The target is the PDZ domain of human amyloid-beta A4 precursor protein-binding family A member 1.

Target sequence: DVFIEKQKGEILGVVIVESGWGSILPTVIIANMMHGGPAEKSGKLNIGDQIMSINGTSLVGLPLSTCQSIIKGLKNQSRVKLNIVRC

Starting binder sequence: GPLTEEEFVRRADKIFEEARKDGRRKSAKEVFDAFKELVKDQSDEEILEYFVLFLVRAARYGSSWSHEIFRLFLSENDELSRFFSKRISRPV

Computed backbone of the complex, before any changes:
């Protein structure tokens, strides 16, 4: 698990794509990070990381729009827990 | 033979190694054009997955490569970038 600290009202700052590299359980992959955003500043996330769950909510098999909505819902959280699979 | 992930990584790394060793830094466009040639025979879904892997490889040679290639990809108005616009999120 990975924990990201951020300010309330701040987005996490990830750009995601729908896919899973050779995975039997497709999910979303981090394709980029906003410069100076919480994800980048944490140093805990890499381009290519698969996000399997966020705060216990699975992203596996969900369409991109649903995953975006879940991540947008983190805006007012000061701490986010991610379960990732590293490339 | 068919393009496997292993073969793709090997060829992608070669692109970045050669882009760096000349004493003249190749542009992100030159590198991206090489990527497009590398994956030209793959399906659009395969190309998206390979593109993200290409960004992962680029970051190993310098994080600015990844960002420049990604920005170039999004700024291009070609069939590939238009296809991917629905499969890539805004920053969230």
């Amino acid at each position: 698990d990975v924990f990201i600290e951020k300010q309330k009202g701040e987005i996490l700052g990830v750009v995601i794509v729908e896919s899973g590299w050779g995975s039997i359980l497709p999910t979303v992959i981090i394709a980029n990070m906003m410069h100076g955003g919480p994800a980048e500043k944490s140093g805990k996330l890499n381009i290519g990381d698969q996000i399997m769950s966020i705060n216990g909510t699975s992203l596996v098999g969900l369409p991109l729009s649903t995953c975006q909505s879940i991540i947008k819902g983190l805006k007012n959280q000061s701490r986010v827990k991610l379960n990732i699979v590293r490339c | 033979g068919p393009l496997t992930e292993e073969e793709f990584v090997r060829r992608a790394d070669k692109i970045f190694e050669e882009a760096r060793k000349d004493g003249r830094r190749k542009s992100a466009k030159e590198v991206f054009d090489a990527f497009k040639e590398l994956v030209k025979d793959q399906s659009d879904e395969e190309i998206l997955e390979y593109f993200v892997l290409f960004l992962v490889r680029a970051a190993r040679y310098g994080s600015s490569w990844s960002h420049e290639i990604f920005r170039l990809f999004l700024s291009e108005n070609d069939e590939l970038s238009r296809f991917f616009s629905k499969r890539i999120s805004r920053p969230v």

Every structure and outcome here comes from computation, not from experiment or measured affinity.

## Mutant 1: Glu49Arg + Val52Leu + His67Gly

In the starting binder, Glu49 hydrogen-bonded to target Ser19 and lay against Trp21, while Val52 grazed target Val17, Ile29, Ile30 and Gly48. Binder His67 hydrogen-bonded to target Asn32 and rested on His35.

Predicted binding was weaker, so the starting design remained the running best. Binder Leu52 reached target Val17 and binder Leu48 met Trp21, but Arg49 found no steady partner and Gly67 only brushed target Asn32. The two lost hydrogen bonds may have outweighed the added packing.

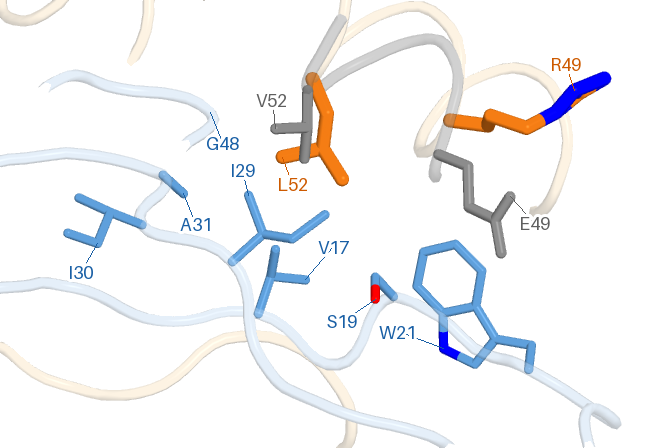
Val52Leu and Glu49Arg near target Val17, Ser19 and Trp21, with old side chains in gray, new ones in orange and target residues in blue. These views use one predicted model apiece and draw its polar contacts as dashes; only those that persist from model to model count as bonds in the text.

## Mutant 2: Val52Glu + His67Gln + Phe70Met

Alongside the binder's lightly engaged Val52 and hydrogen-bonding His67, this mutant replaced Phe70, which lay against target Val15 and Asn32.

It underperformed the starting design in silico by a wide margin and was dropped. The complex could not be placed with confidence, leaving no contacts to interpret. A carboxylate near target Val17 and Ile29 could be costly, as could losing the aromatic ring, but neither was tested alone.

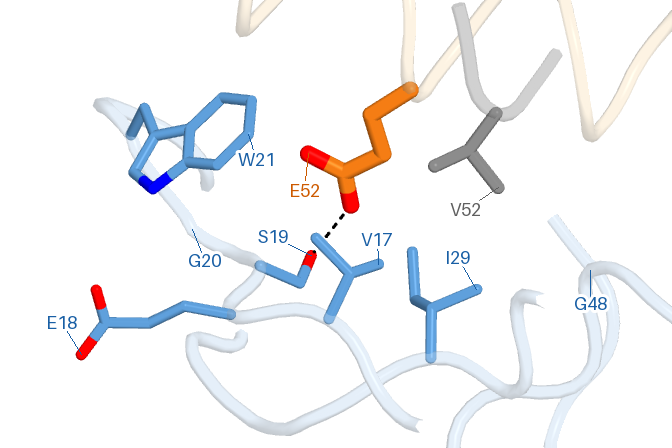
Val52Glu with target Val17, Ile29 and Gly48.

## Mutant 3: His67Asp + Asp78Thr + Pro91Ile

Binder His67 contacted target Asn32 and His35, and Asp78 sat in a loop with no lasting target contact. Pro91, in the binder's C-terminal tail, touched only target Val15.

Predicted binding was stronger, and all three substitutions entered the running best. Asp67 kept a hydrogen bond to target Asn32, Thr78 stayed clear of the interface, and Ile91 spread across target Ile11, Gly13, Val15 and Met34. The binder's backbone gained hydrogen bonds from Arg90 to target Gln68 and from Val92 to Gly13, while binder Leu48 settled on Trp21. Isoleucine offers more hydrophobic reach than proline and suits an extended strand, making it a plausible contributor, though the credit cannot be divided.

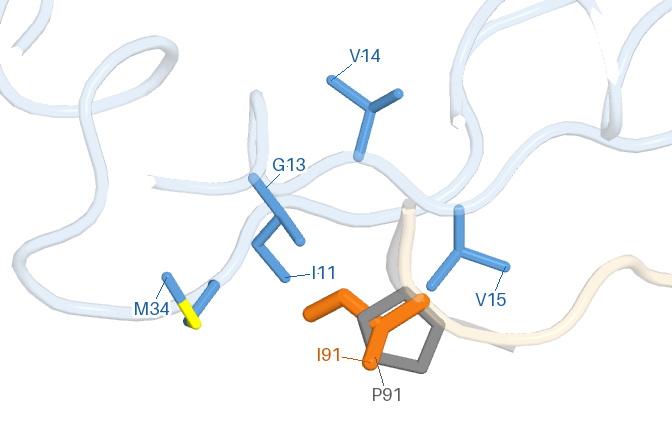
Pro91Ile among target Ile11, Gly13, Val15 and Met34.

## Mutant 4: Glu49Met

In the running best, binder Glu49 only skimmed target Ser19, Gly20 and Trp21.

Predicted binding was essentially unchanged, and glutamate stayed. Met49 lay against target Trp21, a natural partner for its flexible, nonpolar side chain, but binder Arg87 lost contact with that ring. One contact may simply have replaced another.

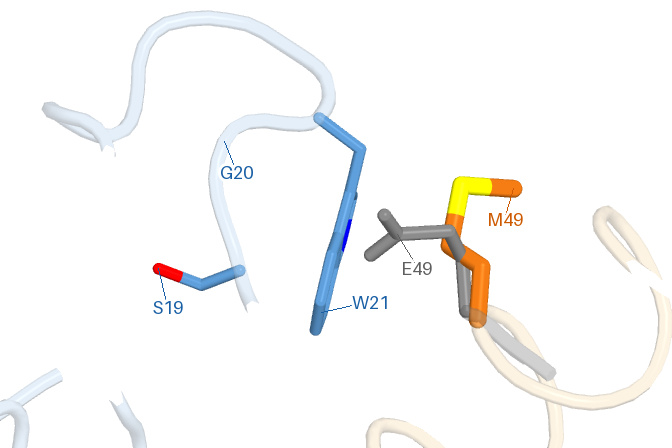
Glu49Met beside target Ser19, Gly20 and Trp21.

## Mutant 5: Ile88Val

Binder Ile88, at the start of the tail, rested on Val17 in a strand of the target.

The mutant outperformed the running best in silico and took its place. Val88 kept the same partner despite being one carbon smaller. Binder Phe70 now reached target Ala31 and Phe84 reached Val17, although binder Glu45 left Trp21. The shorter side chain may have let the neighbouring aromatic rings sit closer to the target.

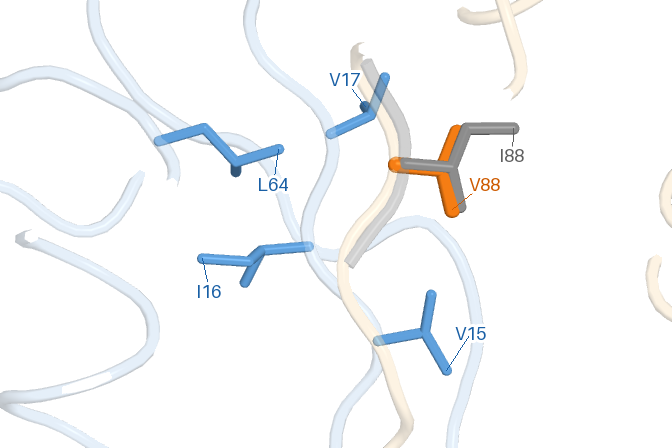
Ile88Val with target Val15, Ile16, Val17 and Leu64.

## Mutant 6: Ser66Ala + Ile91Pro + Val92Gln

Binder Ser66 grazed target Ile47, and Ile91 covered the patch around target Val15 and Met34. The terminal Val92 made backbone hydrogen bonds to target Leu12, Gly13 and Val14, and nestled against Gln68, Ile71 and Lys72 on the target's helix.

Predicted binding was much weaker, and none of these substitutions was kept. Ala66 still grazed target Ile47, but Pro91 retained only Val15. Gln92 preserved the backbone bonds while packing against target Ile71 alone. The binder also lost the contact of Phe70 with target Ala31 and the bond from Arg90 to Gln68. Restoring proline undid several earlier gains, which suggests a role for position 91 without isolating it.

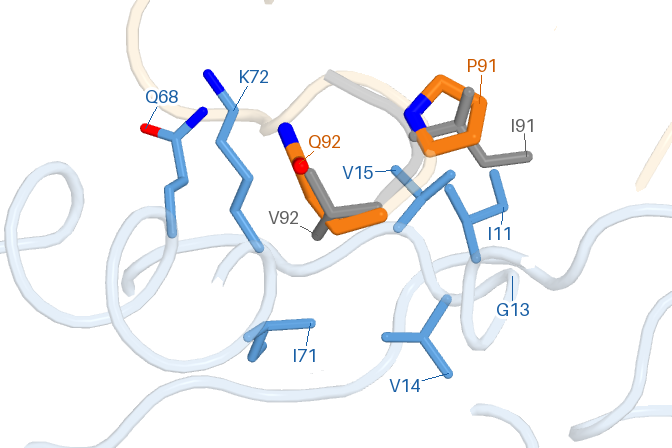
Val92Gln and Ile91Pro with target Ile11, Val15, Gln68, Ile71 and Lys72.

## Mutant 7: Val52Ile + Asp67Leu + Ser89Trp

Binder Val52 now leaned on target Ile29, and Asp67 hydrogen-bonded to Asn32. Binder Ser89 bonded to the backbone of target Ile16 through both its own backbone and its hydroxyl, and lay against Ile16 and Gln68.

This combination badly underperformed in silico, leaving the running best in place. No reliable binding arrangement emerged. Leucine cannot supply the side-chain hydrogen bond of aspartate, and tryptophan may be too large for the serine's space, so either could have contributed.

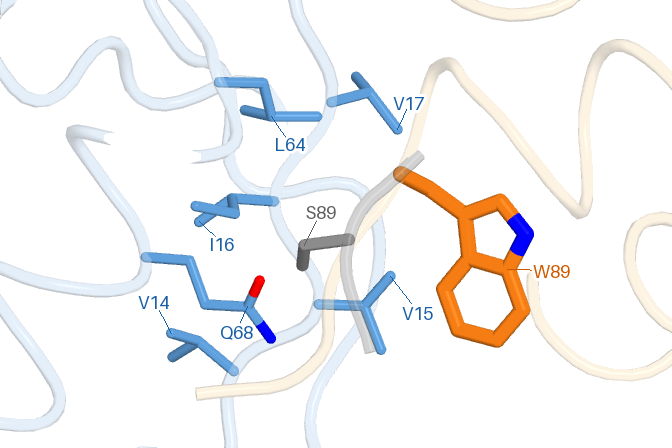
Ser89Trp near target Ile16, Leu64 and Gln68.

## Mutant 8: Val56Ala

Val56, on the binder's third helix, pressed against target Ile47 and Cys87.

With alanine, predicted binding was stronger, and this became the running best. Ala56 made only glancing contact with target Ile47, Gly48 and Cys87, so added packing does not explain the gain. Alanine favors a helix more than the branched valine does, and its smaller size may have eased a tight fit.

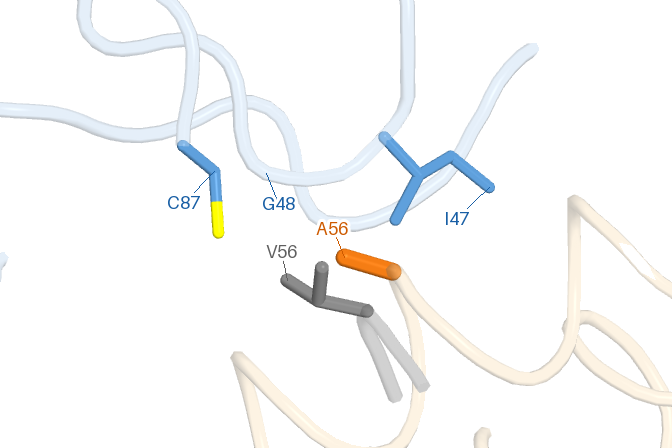
Val56Ala facing target Ile47, Gly48 and Cys87.

## Mutant 9: Glu46Arg + Val52Ile + Val92Gln

Binder Glu46 had no steady target partner, and Val52 brushed target Val17 and Ile29. Val92 held the binder's end against the target's Leu12–Val14 backbone and Gln68, Ile71 and Lys72.

The mutant performed on a par with the running best in silico and was not adopted. Arg46 remained unengaged, Ile52 stayed peripheral, and Gln92 kept all of valine's partners. Binder Ile91 traded target Ile11 for Val14, and binder Ala59 lost Ile47. Glutamine may be tolerated because the terminal hydrogen bonds use the backbone, which makes it a less likely sole cause of the decline in mutant 6.

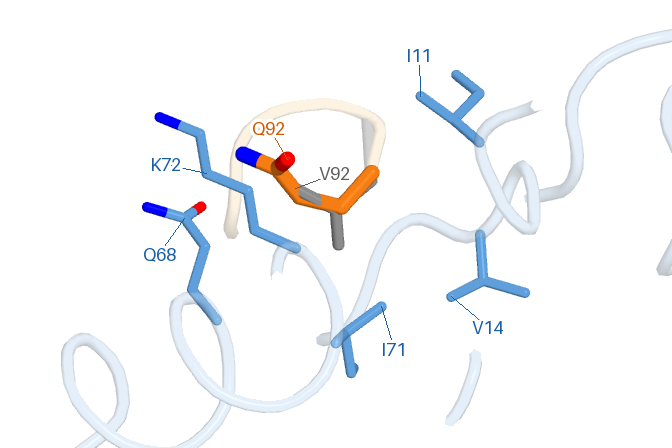
Val92Gln with target Val14, Gln68, Ile71 and Lys72.

## Mutant 10: Ser89Leu

Binder Ser89 was hydrogen-bonded to the backbone of target Ile16 and tucked against Gln68.

Predicted binding became far weaker, so serine was retained. Leu89 lost those bonds and made just faint contact with target Val15, Ile16 and Leu64. The backbone bond from binder Arg87 to target Glu18 also disappeared, as did the packing of binder Glu49 on Trp21 and Phe70 on Ala31. A larger side chain without a hydroxyl probably pried the tail from the target's strand, an explanation that also fits the tryptophan in mutant 7.

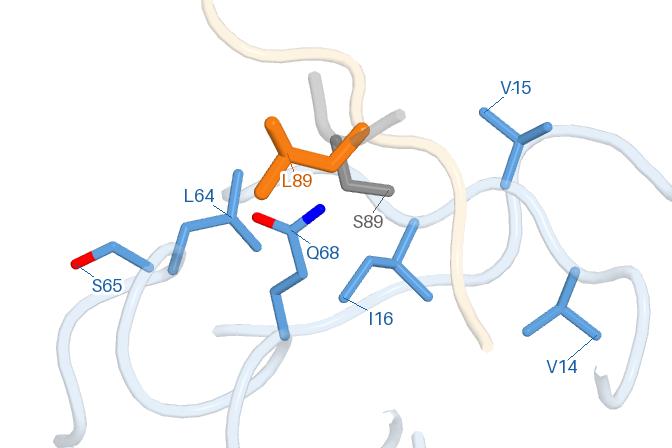
Ser89Leu near target Val15, Ile16, Leu64 and Gln68.

## Mutant 11: Glu46Arg

This mutant reversed the charge at binder Glu46, which had no persistent contact with the target.

Predicted binding held level, and the running best stood. Arg46 found no partner either, suggesting that charge at this spot mattered little.

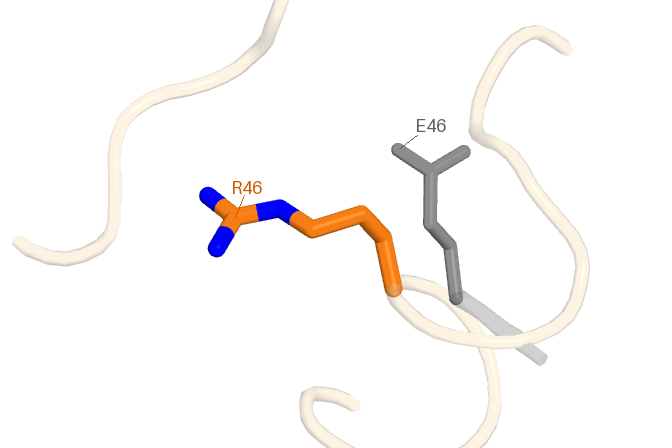
Glu46Arg, with no target residue close enough to be drawn.

## Mutant 12: Asp44Leu

Asp44, near the start of the binder's third helix, likewise made no steady target contact.

Leucine underperformed in silico and was discarded. It did not engage the target, so the contacts leave the result unexplained. Aspartate often stabilizes the first turn of a helix, and the cost may have arisen within the binder.

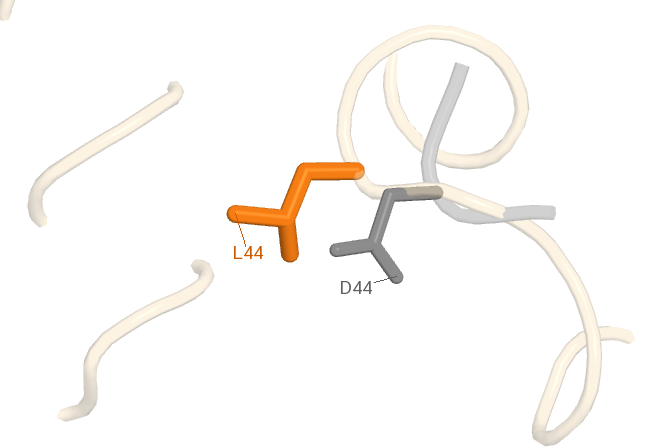
Asp44Leu, with no target residue within drawing range.

## Mutant 13: Leu48Gln

Binder Leu48 lay against the ring of Trp21, in a loop of the target.

The substitution made predicted binding weaker and was not carried forward. Gln48 gave up that packing for a hydrogen bond to the backbone of target Glu18. Binder Glu49 gained contact with target Ser19, while binder Arg87 stopped packing against Glu18. The new polar bond apparently did not repay the loss of hydrophobic cover on the tryptophan.

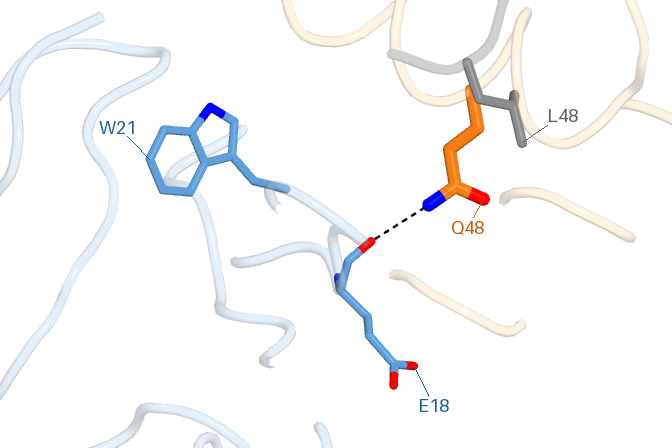
Leu48Gln beside target Glu18 and Trp21.

## Mutant 14: Phe54Met + Ser85Lys + Val92Gln

Neither Phe54 nor Ser85, both in binder helices, steadily touched the target. Val92 occupied the terminal site between target Val14 and Ile71.

The running best stayed, as this mutant underperformed it in silico. Met54 and Lys85 remained off the interface, Gln92 kept valine's contacts, and binder Ile91 again exchanged target Ile11 for Val14. Since the same tail contacts came without a net penalty in mutant 9, an effect of Phe54Met or Ser85Lys on the binder's own structure is plausible but unproven.

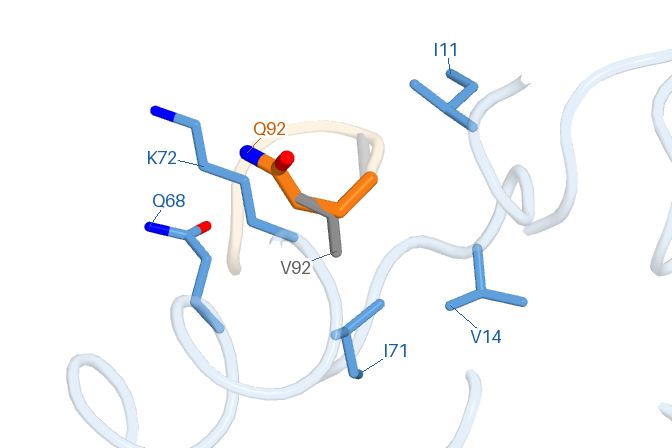
Val92Gln near target Ile11, Val14, Ile71 and Lys72.

## Mutant 15: Tyr61Ile

Tyr61, on the binder's third helix, had no regular partner on the target.

The two designs performed about equally in silico, and tyrosine stayed. Ile61 also made no steady contact, so the aromatic ring appeared dispensable here.

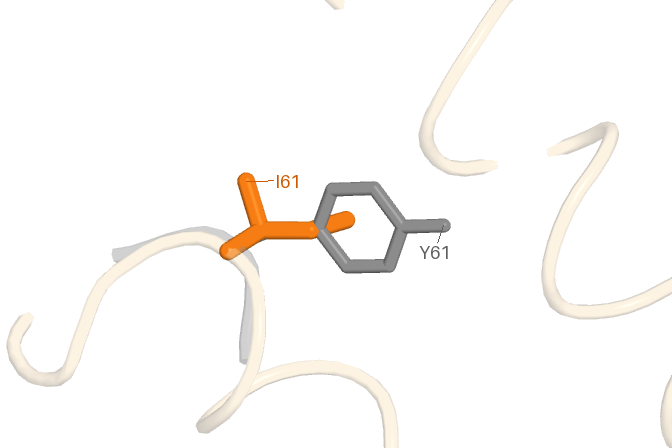
Tyr61Ile, with no target residue near enough to show.

## Mutant 16: Gly1Ser + Val52Ile + Val92Gln

Binder Gly1 was unengaged, Val52 skimmed target Val17 and Ile29, and Val92 made its usual backbone bonds and contacts with the target's helix.

There was no appreciable change in predicted binding, and the substitutions were not kept. Ser1 gained no partner, Ile52 grazed more of the target without packing firmly, and Gln92 preserved the terminal contacts. As in mutant 9, binder Ile91 shifted from target Ile11 to Val14 and binder Ala59 left Ile47. Both results suggest that this pairing at positions 52 and 92 was tolerated without helping.

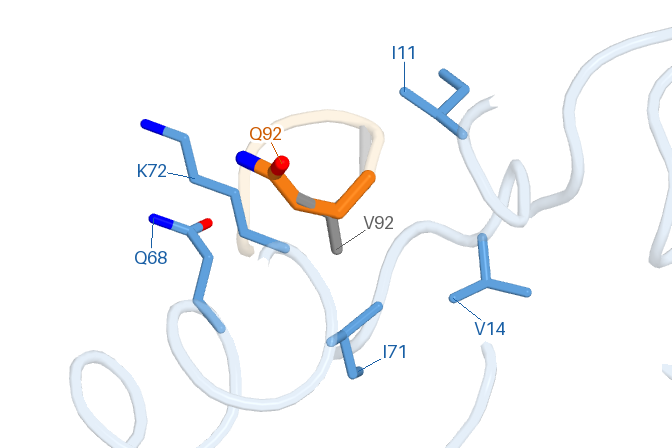
Val92Gln alongside target Val14, Gln68, Ile71 and Lys72.

## The final design and what the predictions favor

The overall best was mutant 8, carrying Val56Ala + His67Asp + Asp78Thr + Ile88Val + Pro91Ile. Its predicted binding was much stronger than that of the starting design, and its interface was modelled with confidence.

Final binder sequence: GPLTEEEFVRRADKIFEEARKDGRRKSAKEVFDAFKELVKDQSDEEILEYFVLFLARAARYGSSWSDEIFRLFLSENTELSRFFSKRVSRIV

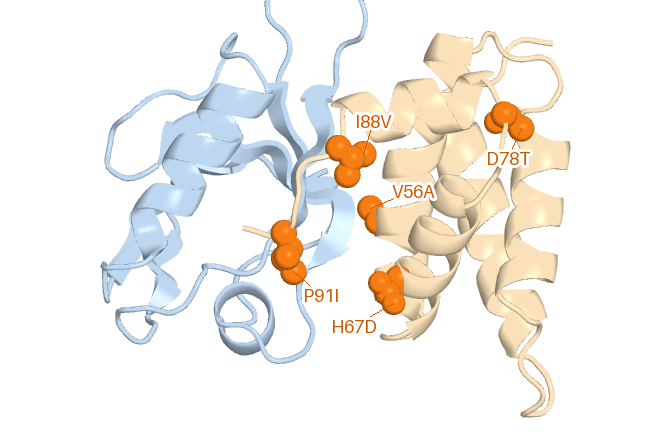
The whole final complex, with the target in pale blue, the binder in pale orange and side chains that differ from the start as orange spheres.

The predictions favor an extended C-terminal tail, with binder positions 87, 89 and 92 making backbone hydrogen bonds to target Glu18, Ile16 and Leu12–Val14, respectively. Position 89 appears to need a small hydroxyl side chain like serine. Valine is preferred to isoleucine at 88, and the evidence from combined substitutions points to a hydrophobic residue such as isoleucine at 91. Position 92 can accommodate valine or glutamine.

On the binder's helices, the predictions favor leucine at 48 against target Trp21 and a small alanine at 56 opposite Ile47. With less direct support, they favor aspartate at 67 to bond with target Asn32, phenylalanine at 70 over Val15 and Ala31, and valine or isoleucine at 52. They argue against bulk at 89, glutamine at 48 and, more tentatively, proline at 91 or a negative charge at 52. They also caution against treating every residue outside the interface as free to change, since replacing binder Asp44 with leucine weakened predicted binding.